# Shaping an antibody against a TetR family regulator domain

The target is the TetR family transcriptional regulator C-terminal domain-containing protein of Microbacterium lacticum: MRSKRVVQLYSTLLAASLEAGNDVGRQYFFSDRFARLRARITADFELEQQAGRMRADVPAAHIAALLIAASDGLQIQWLLEPSVGLETTLRTFATLLAPPS

The starting binder is an antibody Fv: VH: EVKLLESGGGLVKPGGSLKLSCTASGIKLRRYYLSWVRQIPEKRLEWVASITNLGKTYYPDSVAGRFTISRDNVRNILYLQMSSLRSEDTALYYCARGNALEYWGQGTLVTVSS VL: DIVMTQAAFSNPVTLGTSASISCRSTKSLQTEYGINLLYWYLQKPGQSPQLLIYQGSKRASGVPNRFSSSGSGTDFTLRISRVEAEDVGVYYCAQNNFKTPTFGGGTKLEIK

Predicted structure:
């Protein structure tokens, strides 16, 4: 788990990149970073779907985007309220990805 | 170099029983969805049984109650126990790995004949 | 059960040209999430089946990009550009969502 200081800096930089239309370089940095992360996670999830460990009826790219969103959103909640269970909540999300019963 | 190898096929009379095995090298089977699929010569493929990484099993109506899929994760072997065999069960039986059936063995022939 | 239908033979093709193989299902294979639960397999002479396409249009590892699949819902087409001699065999479409996969009858690709 990253330090609280690193999480605070990341969140601040991301928020700043979304506010100003003038900071094109910062917006590109986060957009490019998300695109690369989504692609890597998508590839991993496609293998999980093929193996039969993950549901195969939804796009892996959507699952990857949702995981990134949930992780980032939960970090913001944790910064504001440290009792928020980041890891336990992500494990719950993972159970929703199981193949059909 | 994943290899799946089926064995245990042979000639059996109607009403008889037979147990097929699928051994794997180059990969551990324990975390994979696994299936048996059969092929009647010069006819289509027919799914026969599946087992999840957590041990849940599925069968088509044509074999439900007569066939049992099981796995031994320690020995890295997949099984198909067949009973009450009928002539229409005559086929080449493949094991296959994954939900996408991405790796197949070479097949083992089961012949059910009087 | 979902029935998958294919013609038993394709028109014979000349090496280096394109071939198309059709597949139809009795029910839509498109999920509410936009995935088509359609798969393609090739069985070369004397060999076991091998996966070509999964989830409608994605190529399996090691499958060249001259293989592509299109279509949605109930009608699907596998296209092979620049057919090679090694492409000879029987092509099966299948539907699959873990529980009750079903296969088409297979389409034999022949070279002139």
């Amino acid at each position: 788990m990253r330090s609280k200081r690193v999480v605070q800096l990341y969140s601040t930089l991301l928020a700043a990149s979304l506010e100003a239309g003038n900071d094109v370089g910062r917006q590109y940095f986060f957009s490019d970073r998300f695109a690369r992360l989504r692609a890597r996670i998508t590839a991993d999830f496609e293998l999980e779907q093929q193996a039969g460990r993950m549901r195969a009826d939804v796009p892996a790219a959507h699952i990857a985007a949702l995981l990134i969103a949930a992780s980032d959103g939960l970090q913001i909640q944790w910064l504001l309220e440290p009792s928020v269970g980041l890891e336990t909540t992500l494990r719950t999300f993972a159970t929703l990805l199981a193949p059909p019963s | 170099e994943v290899k799946l190898l089926e064995s245990g096929g042979g000639l059996v009379k109607p009403g008889g029983s037979l147990k097929l095995s699928c051994t794997a090298s180059g990969i551990k089977l324990r975390r994979y969805y696994l299936s048996w699929v059969r092929q009647i010569p010069e006819k289509r493929l027919e799914w026969v049984a599946s087992i999840t990484n957590l041990g849940k099993t599925y069968y088509p109506d044509s074999v439900a109650g007569r066939f049992t899929i099981s796995r031994d994760n320690v020995r890295n072997i997949l099984y198909l126990q067949m009973s009450s065999l009928r002539s229409e069960d005559t086929a080449l039986y493949y094991c296959a790995r994954g939900n996408a059936l991405e790796y197949w063995g070479q097949g083992t022939l089961v012949t059910v004949s009087s | 059960d979902i029935v998958m239908t294919q013609a038993a033979f394709s028109n014979p093709v000349t090496l280096g040209t394109s071939a198309s193989i059709s597949c139809r299902s009795t029910k839509s294979l498109q999920t509410e999430y936009g995935i088509n639960l359609l798969y393609w397999y090739l069985q070369k002479p004397g060999q076991s089946p091998q996966l070509l396409i999964y989830q409608g249009s994605k190529r399996a590892s090691g499958v060249p990009n001259r293989f592509s699949s299109s279509g949605s819902g109930t009608d699907f087409t596998l296209r092979i550009s620049r057919v090679e001699a090694e492409d000879v065999g029987v092509y099966y479409c299948a539907q699959n969502n873990f529980k009750t996969p079903t296969f088409g009858g297979g389409t034999k690709l022949e070279i002139k």

The site comprises helical target residues E46 and Q49 to A51, the following loop from G52 to P59, and the terminal P99, P100 and S101. Binder residues are labelled heavy or light and numbered sequentially along each chain; unlabelled residues belong to the target.

All structures and effects on binding here come from computer prediction, not from laboratory measurement. Each mutant is compared with the working design, the best one so far.

## Mutant 1

Q: What happens with heavy G98F in CDR-H3, plus light N97K and K99S in CDR-L3?

A: The combination is predicted to be strongly deleterious and is dropped. No reliable pose emerges. In the starting design, heavy G98 grazes Q50 and A51, light N97 grazes D57 and P100, and light K99 hydrogen-bonds to the S101 backbone. A phenyl ring may not fit where glycine sits, though any of the three could be responsible.

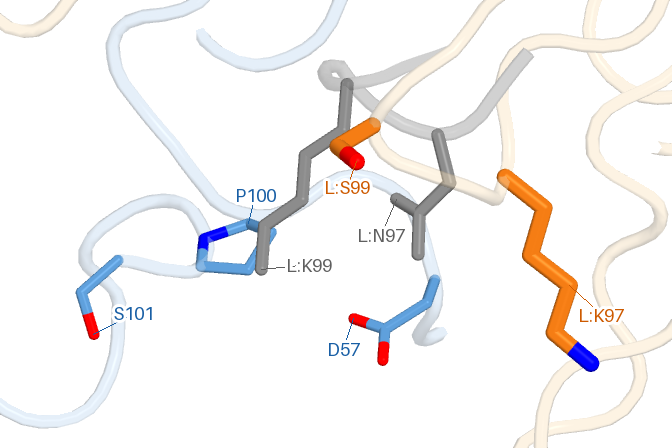
Light K99S and N97K on the earlier pose near D57, P100 and S101, with old side chains gray, new ones orange and target residues blue. Dashes in these pictures mark polar contacts in a single prediction; the text goes by what most predictions agree on, which may be fewer bonds.

## Mutant 2

Q: How do heavy A100Y, light I35V and light F98Y fare, in CDR-H3, CDR-L1 and CDR-L3?

A: Predicted affinity increases, and this becomes the working design. Light Y98 keeps most of phenylalanine's packing and adds hydrogen bonds to the M54 and A56 backbone, suggesting that a hydroxyl suits this loop. Heavy Y100 lies against Q49 and Q50, giving up alanine's backbone bond to Q50. Light V35 still covers D57, V58 and P59.

Nearby, heavy N99 and E102 gain hydrogen bonds to the Q49 backbone and Q50, respectively, while light Q55 loses its bond to Q49. No single replacement can take the credit.

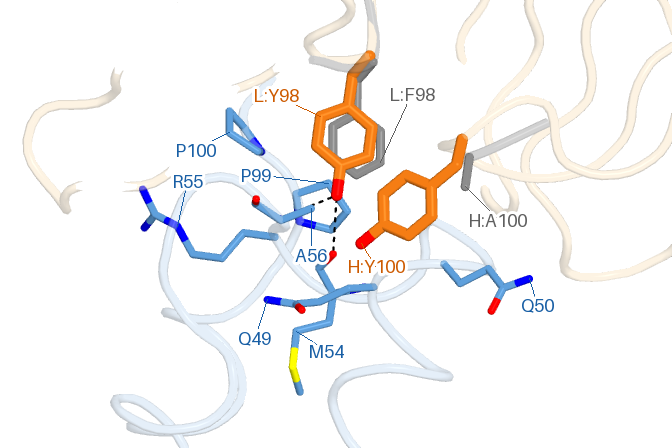
Light F98Y and heavy A100Y with Q49, Q50, M54 to A56, P99 and P100.

## Mutant 3

Q: What about heavy G98L, together with light T31L and L37P in CDR-L1?

A: This mutant is predicted to bind far worse and is discarded. Its placement is uncertain, so explanations are tentative. Light T31 hydrogen-bonds to the D57 backbone, which a leucine side chain cannot do. Proline may distort the loop where light L37 skims A56 and D57, and heavy G98 again acquires bulk beside Q50.

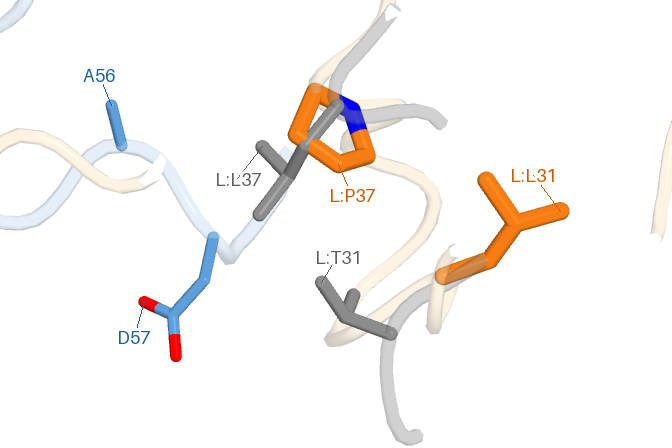
Light T31L and L37P on the earlier pose, beside A56 and D57.

## Mutant 4

Q: What follows from heavy R31D in CDR-H1, with light T31A and V35N?

A: These are expected to hurt badly, and the working design stands. The model finds no convincing pose. Alanine removes the light T31 hydroxyl near D57, and asparagine makes the light V35 contact with D57, V58 and P59 polar. Heavy R31 bonds to R53 through backbone, so aspartate's attractive charge need not improve that link.

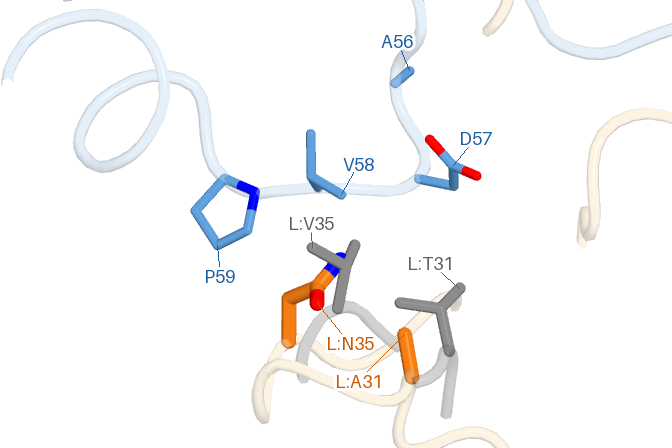
Light V35N and T31A alongside A56 to P59.

## Mutant 5

Q: Where do heavy R31W, G98K and Y100W lead?

A: Predicted affinity falls sharply, so none is kept. All three bring bulky side chains to the stretch from Q49 to R53: heavy R31 meets R53, heavy G98 borders Q50, and heavy Y100 rests on Q49 and Q50. Crowding is plausible, but there is no trustworthy pose to confirm it.

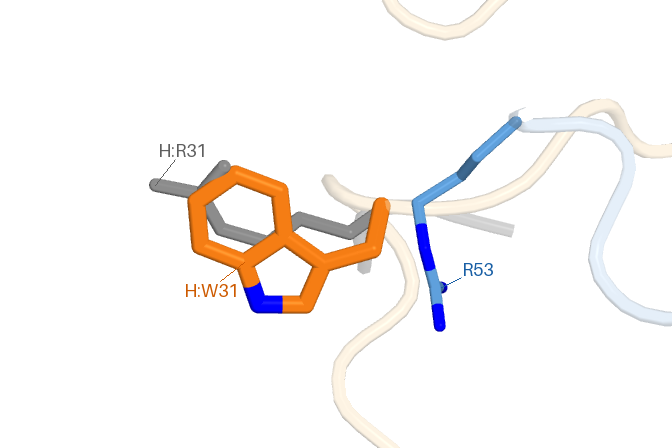
Heavy R31W on the earlier pose, next to R53.

## Mutant 6

Q: How does the binder respond to heavy Y32L and Y100H, plus light K58N in CDR-L2?

A: The set is predicted to be highly deleterious and is left behind. The complex cannot be modelled with confidence. Asparagine cannot reproduce the salt bridge from light K58 to E46, while the heavy chain trades its tyrosines against A51 and Q49/Q50 for smaller side chains. These losses may compound.

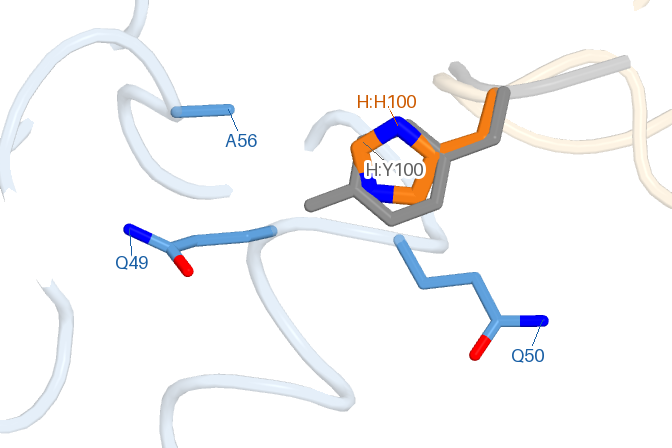
Heavy Y100H on the earlier pose, with Q49, Q50 and A56.

## Mutant 7

Q: What comes of heavy Y32H with light T31R and Y98E?

A: Much worse binding is predicted, and the mutant is set aside. The pose shifts. Heavy H32 still meets A51, but light R31 touches D57 without threonine's hydrogen bond, and light Y33 loses its packing there. Light E98 makes no lasting contact, forfeiting tyrosine's backbone bonds and packing. Glutamate seems a poor substitute for a ring against P99 and P100.

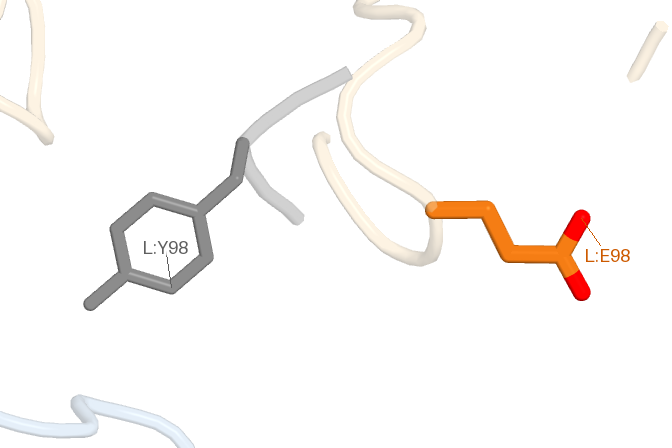
Light Y98E, with the old binder laid onto the new pose and no target residue near enough to draw.

## Mutant 8

Q: What is the effect of heavy Y33L in CDR-H1, with heavy N53Y and Y58H in CDR-H2?

A: They are expected to help, and all three enter the working design. Heavy L33 preserves the bond to A51, which runs between backbones. Heavy Y53 packs on R53 as asparagine does, perhaps more favorably, since aromatic rings pair well with arginine. Heavy H58 gives up only a glancing touch on S101.

Heavy R31 gains packing on R53 and heavy N99 on G52, although light Y98 loses its bond to M54. The benefit belongs to the set.

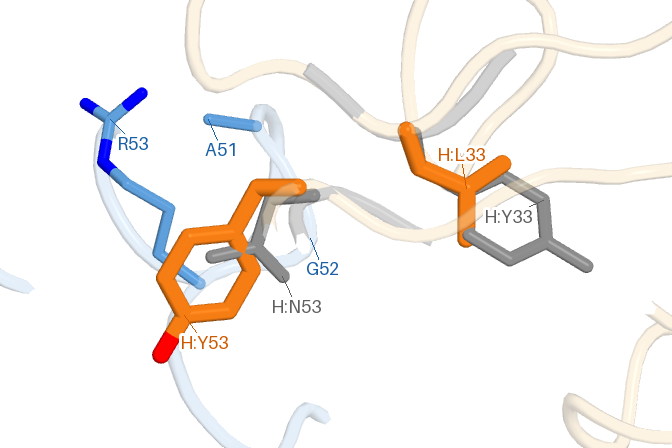
Heavy Y33L and N53Y with A51, G52 and R53.

## Mutant 9

Q: What do heavy Y53W and G98H do?

A: Predicted affinity decreases steeply, and neither is retained. No dependable pose is found. Tryptophan could in principle still stack on R53, whereas histidine adds a ring beside Q50 where there is no side chain. Heavy G98 is the likelier culprit, given the earlier mutants, but it is not tested alone.

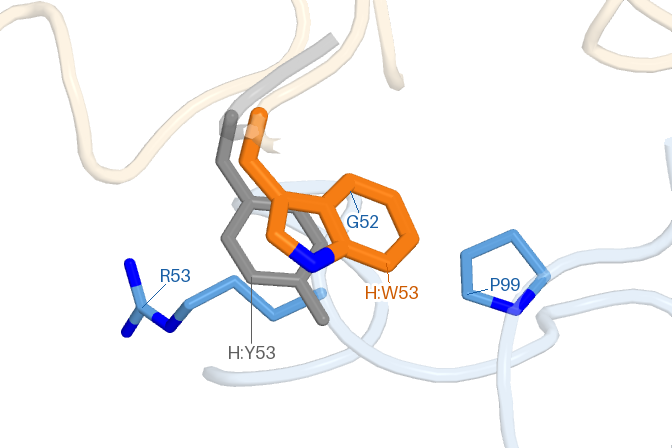
Heavy Y53W on the earlier pose, near G52, R53 and P99.

## Mutant 10

Q: How about heavy L54K in CDR-H2 and heavy N99Q in CDR-H3?

A: The pair is predicted to be beneficial and is carried forward. Heavy Q99 keeps the backbone bond and packing with Q50, but loses asparagine's bond to the Q49 backbone and its contact with G52. Neither heavy L54 nor its replacement holds a steady target contact. Light Y98 gains packing on D57, yet the contacts do not clearly explain the improvement.

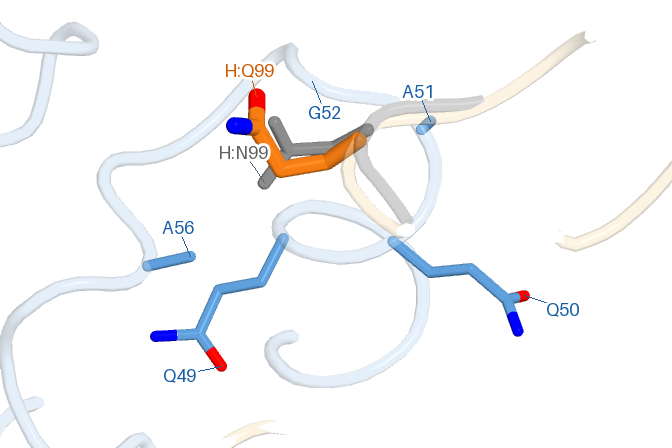
Heavy N99Q with Q49 to G52 and A56.

## Mutant 11

Q: What results from light Y33K in CDR-L1 and light Y98H?

A: They are expected to hurt greatly, so both tyrosines stay. Light Y33 lies against D57 and V58, whereas lysine merely brushes P59, forming no salt bridge to D57. Light H98 retains the A56 backbone bond and P100 packing, exchanging D57 for R55 and A56. The loss of the light Y33 ring therefore looks the more probable cause.

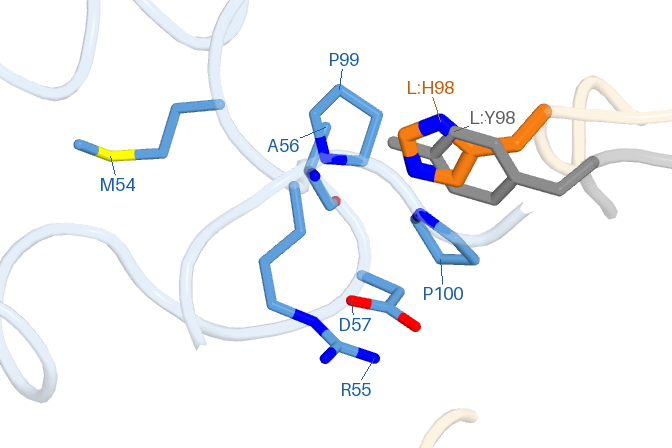
Light Y98H with M54 to D57, P99 and P100.

## Mutant 12

Q: And light T31E, Y33H and Y98R?

A: The mutant is predicted to bind worse and is not adopted. Light E31 loses threonine's hold on D57, possibly through repulsion, and light H33 leaves D57 and V58, only grazing P59. Light R98 forms a salt bridge with D57, but sits near the like-charged R55 and gives up the A56 bond and P100 packing. The new bridge apparently cannot cover these losses.

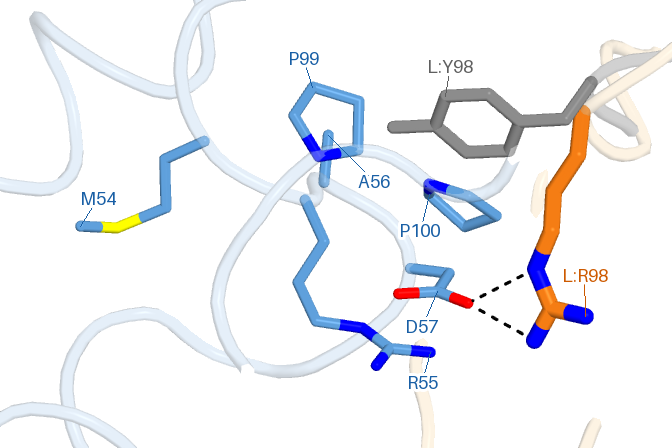
Light Y98R among M54 to D57, P99 and P100.

## Mutant 13

Q: What happens with light T31S and V35A?

A: The change is predicted to be roughly neutral, so the working design keeps threonine and valine. Light S31 preserves the D57 backbone bond and packing, and light A35 still reaches D57, V58 and P59. Light Y33 adds contact with R55. A hydroxyl at light 31 and a small nonpolar group at light 35 appear sufficient.

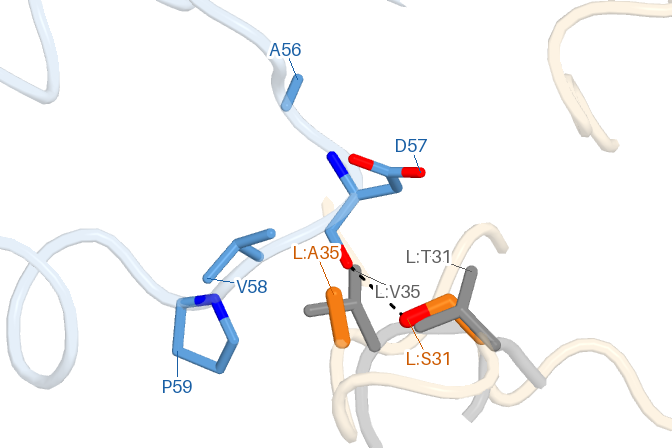
Light V35A and T31S beside A56 to P59.

## Mutant 14

Q: How do heavy Y100L and light T31D perform?

A: A large drop in affinity is predicted, and both are rejected. The binder has no well-defined placement. Leucine removes the heavy Y100 ring, which by now packs on Q50 and A56. Aspartate replaces the light T31 hydroxyl with a negative charge beside D57, inviting repulsion. Either could account for the result.

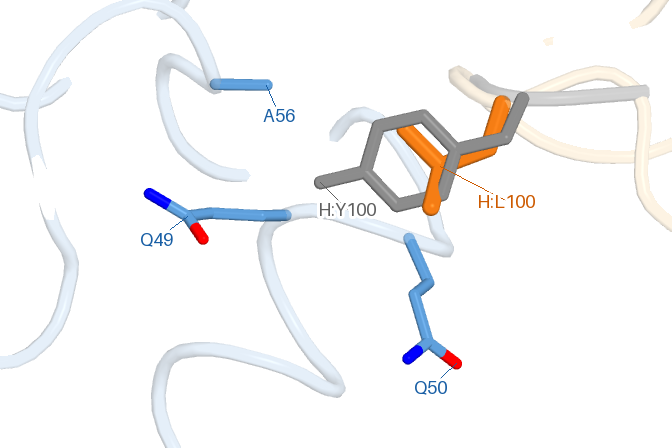
Heavy Y100L with Q49, Q50 and A56.

## Mutant 15

Q: What do heavy Y32W, Y53G and G98H bring?

A: Together they are predicted to be severely deleterious, leaving the working design unchanged. Again no pose is convincing. Tryptophan enlarges the ring against A51, glycine removes the ring against R53, and histidine may crowd Q50. Both mutants carrying heavy G98H fare poorly, with very different partners, which adds to the suspicion about that position.

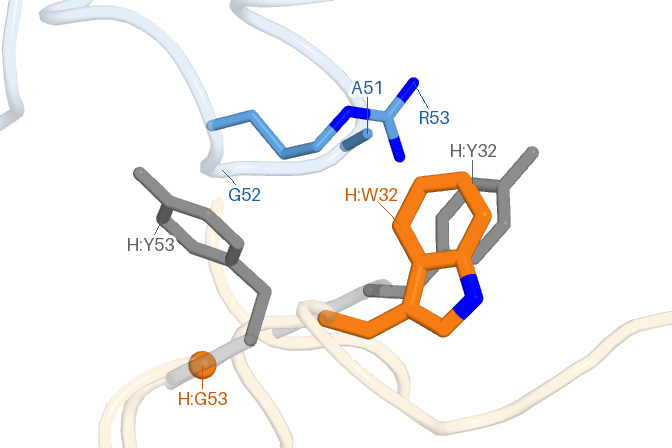
Heavy Y32W and Y53G near A51, G52 and R53.

## Mutant 16

Q: What is the outcome of heavy R31N and Q99L with light Q30L in CDR-L1?

A: This mutant is predicted to bind much worse and is not kept. Heavy N31 retains the backbone bond and packing with R53 while removing a like-charge pairing. Heavy L99 keeps its backbone bond to Q50 but loses the packing. Light 30 has no steady contact either way, and light Y98 trades D57 for P99. Such modest changes leave the size of the decline unexplained.

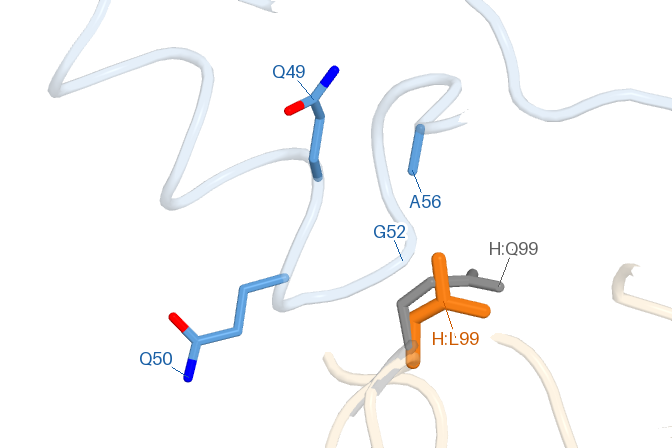
Heavy Q99L with Q49, Q50, G52 and A56.

## What this target wants

The best design is mutant 10, predicted to bind far better than the start, with a confidently modelled interface. It carries heavy Y33L, N53Y, L54K, Y58H, N99Q and A100Y, plus light I35V and F98Y.

Its sequence is: VH: EVKLLESGGGLVKPGGSLKLSCTASGIKLRRYLLSWVRQIPEKRLEWVASITYKGKTHYPDSVAGRFTISRDNVRNILYLQMSSLRSEDTALYYCARGQYLEYWGQGTLVTVSS VL: DIVMTQAAFSNPVTLGTSASISCRSTKSLQTEYGVNLLYWYLQKPGQSPQLLIYQGSKRASGVPNRFSSSGSGTDFTLRISRVEAEDVGVYYCAQNNYKTPTFGGGTKLEIK

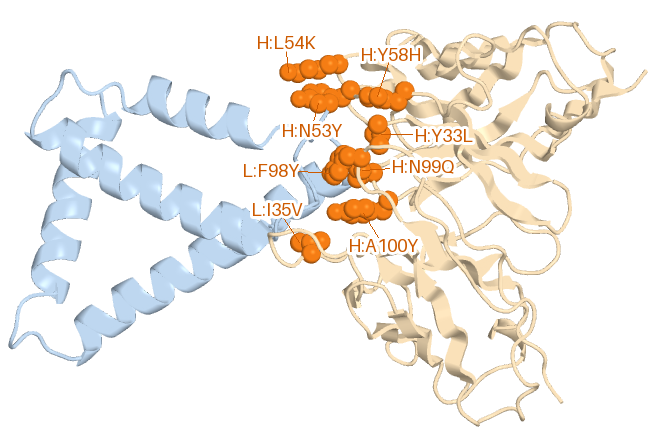
The final complex, with the target pale blue, the binder pale orange and side chains that differ from the start as orange spheres.

On the heavy chain, the predictions favor backbone hydrogen bonds from positions 31, 33 and 99 to R53, A51 and Q50. Tyrosines at heavy 32, 53 and 100 supply packing on A51, R53 and Q50/A56, respectively. An amide side chain at heavy 99 and glutamate at heavy 102 also lie against Q50.

On the light chain, they favor a small hydroxyl side chain at 31 for the D57 backbone, tyrosine at 33 over D57 and V58, and a small nonpolar residue at 35 along D57 to P59. Light Y98 combines an A56 backbone bond with packing on D57 and P100. Light Q55 also bonds to the A56 backbone, and light K58 pairs with E46.

The predictions disfavor bulk at heavy G98, charge or loss of the hydroxyl at light 31, and replacing the tyrosines at light 33 and 98, even with positive charges near D57. Because every mutant combines replacements, these preferences remain inferences from recurring patterns.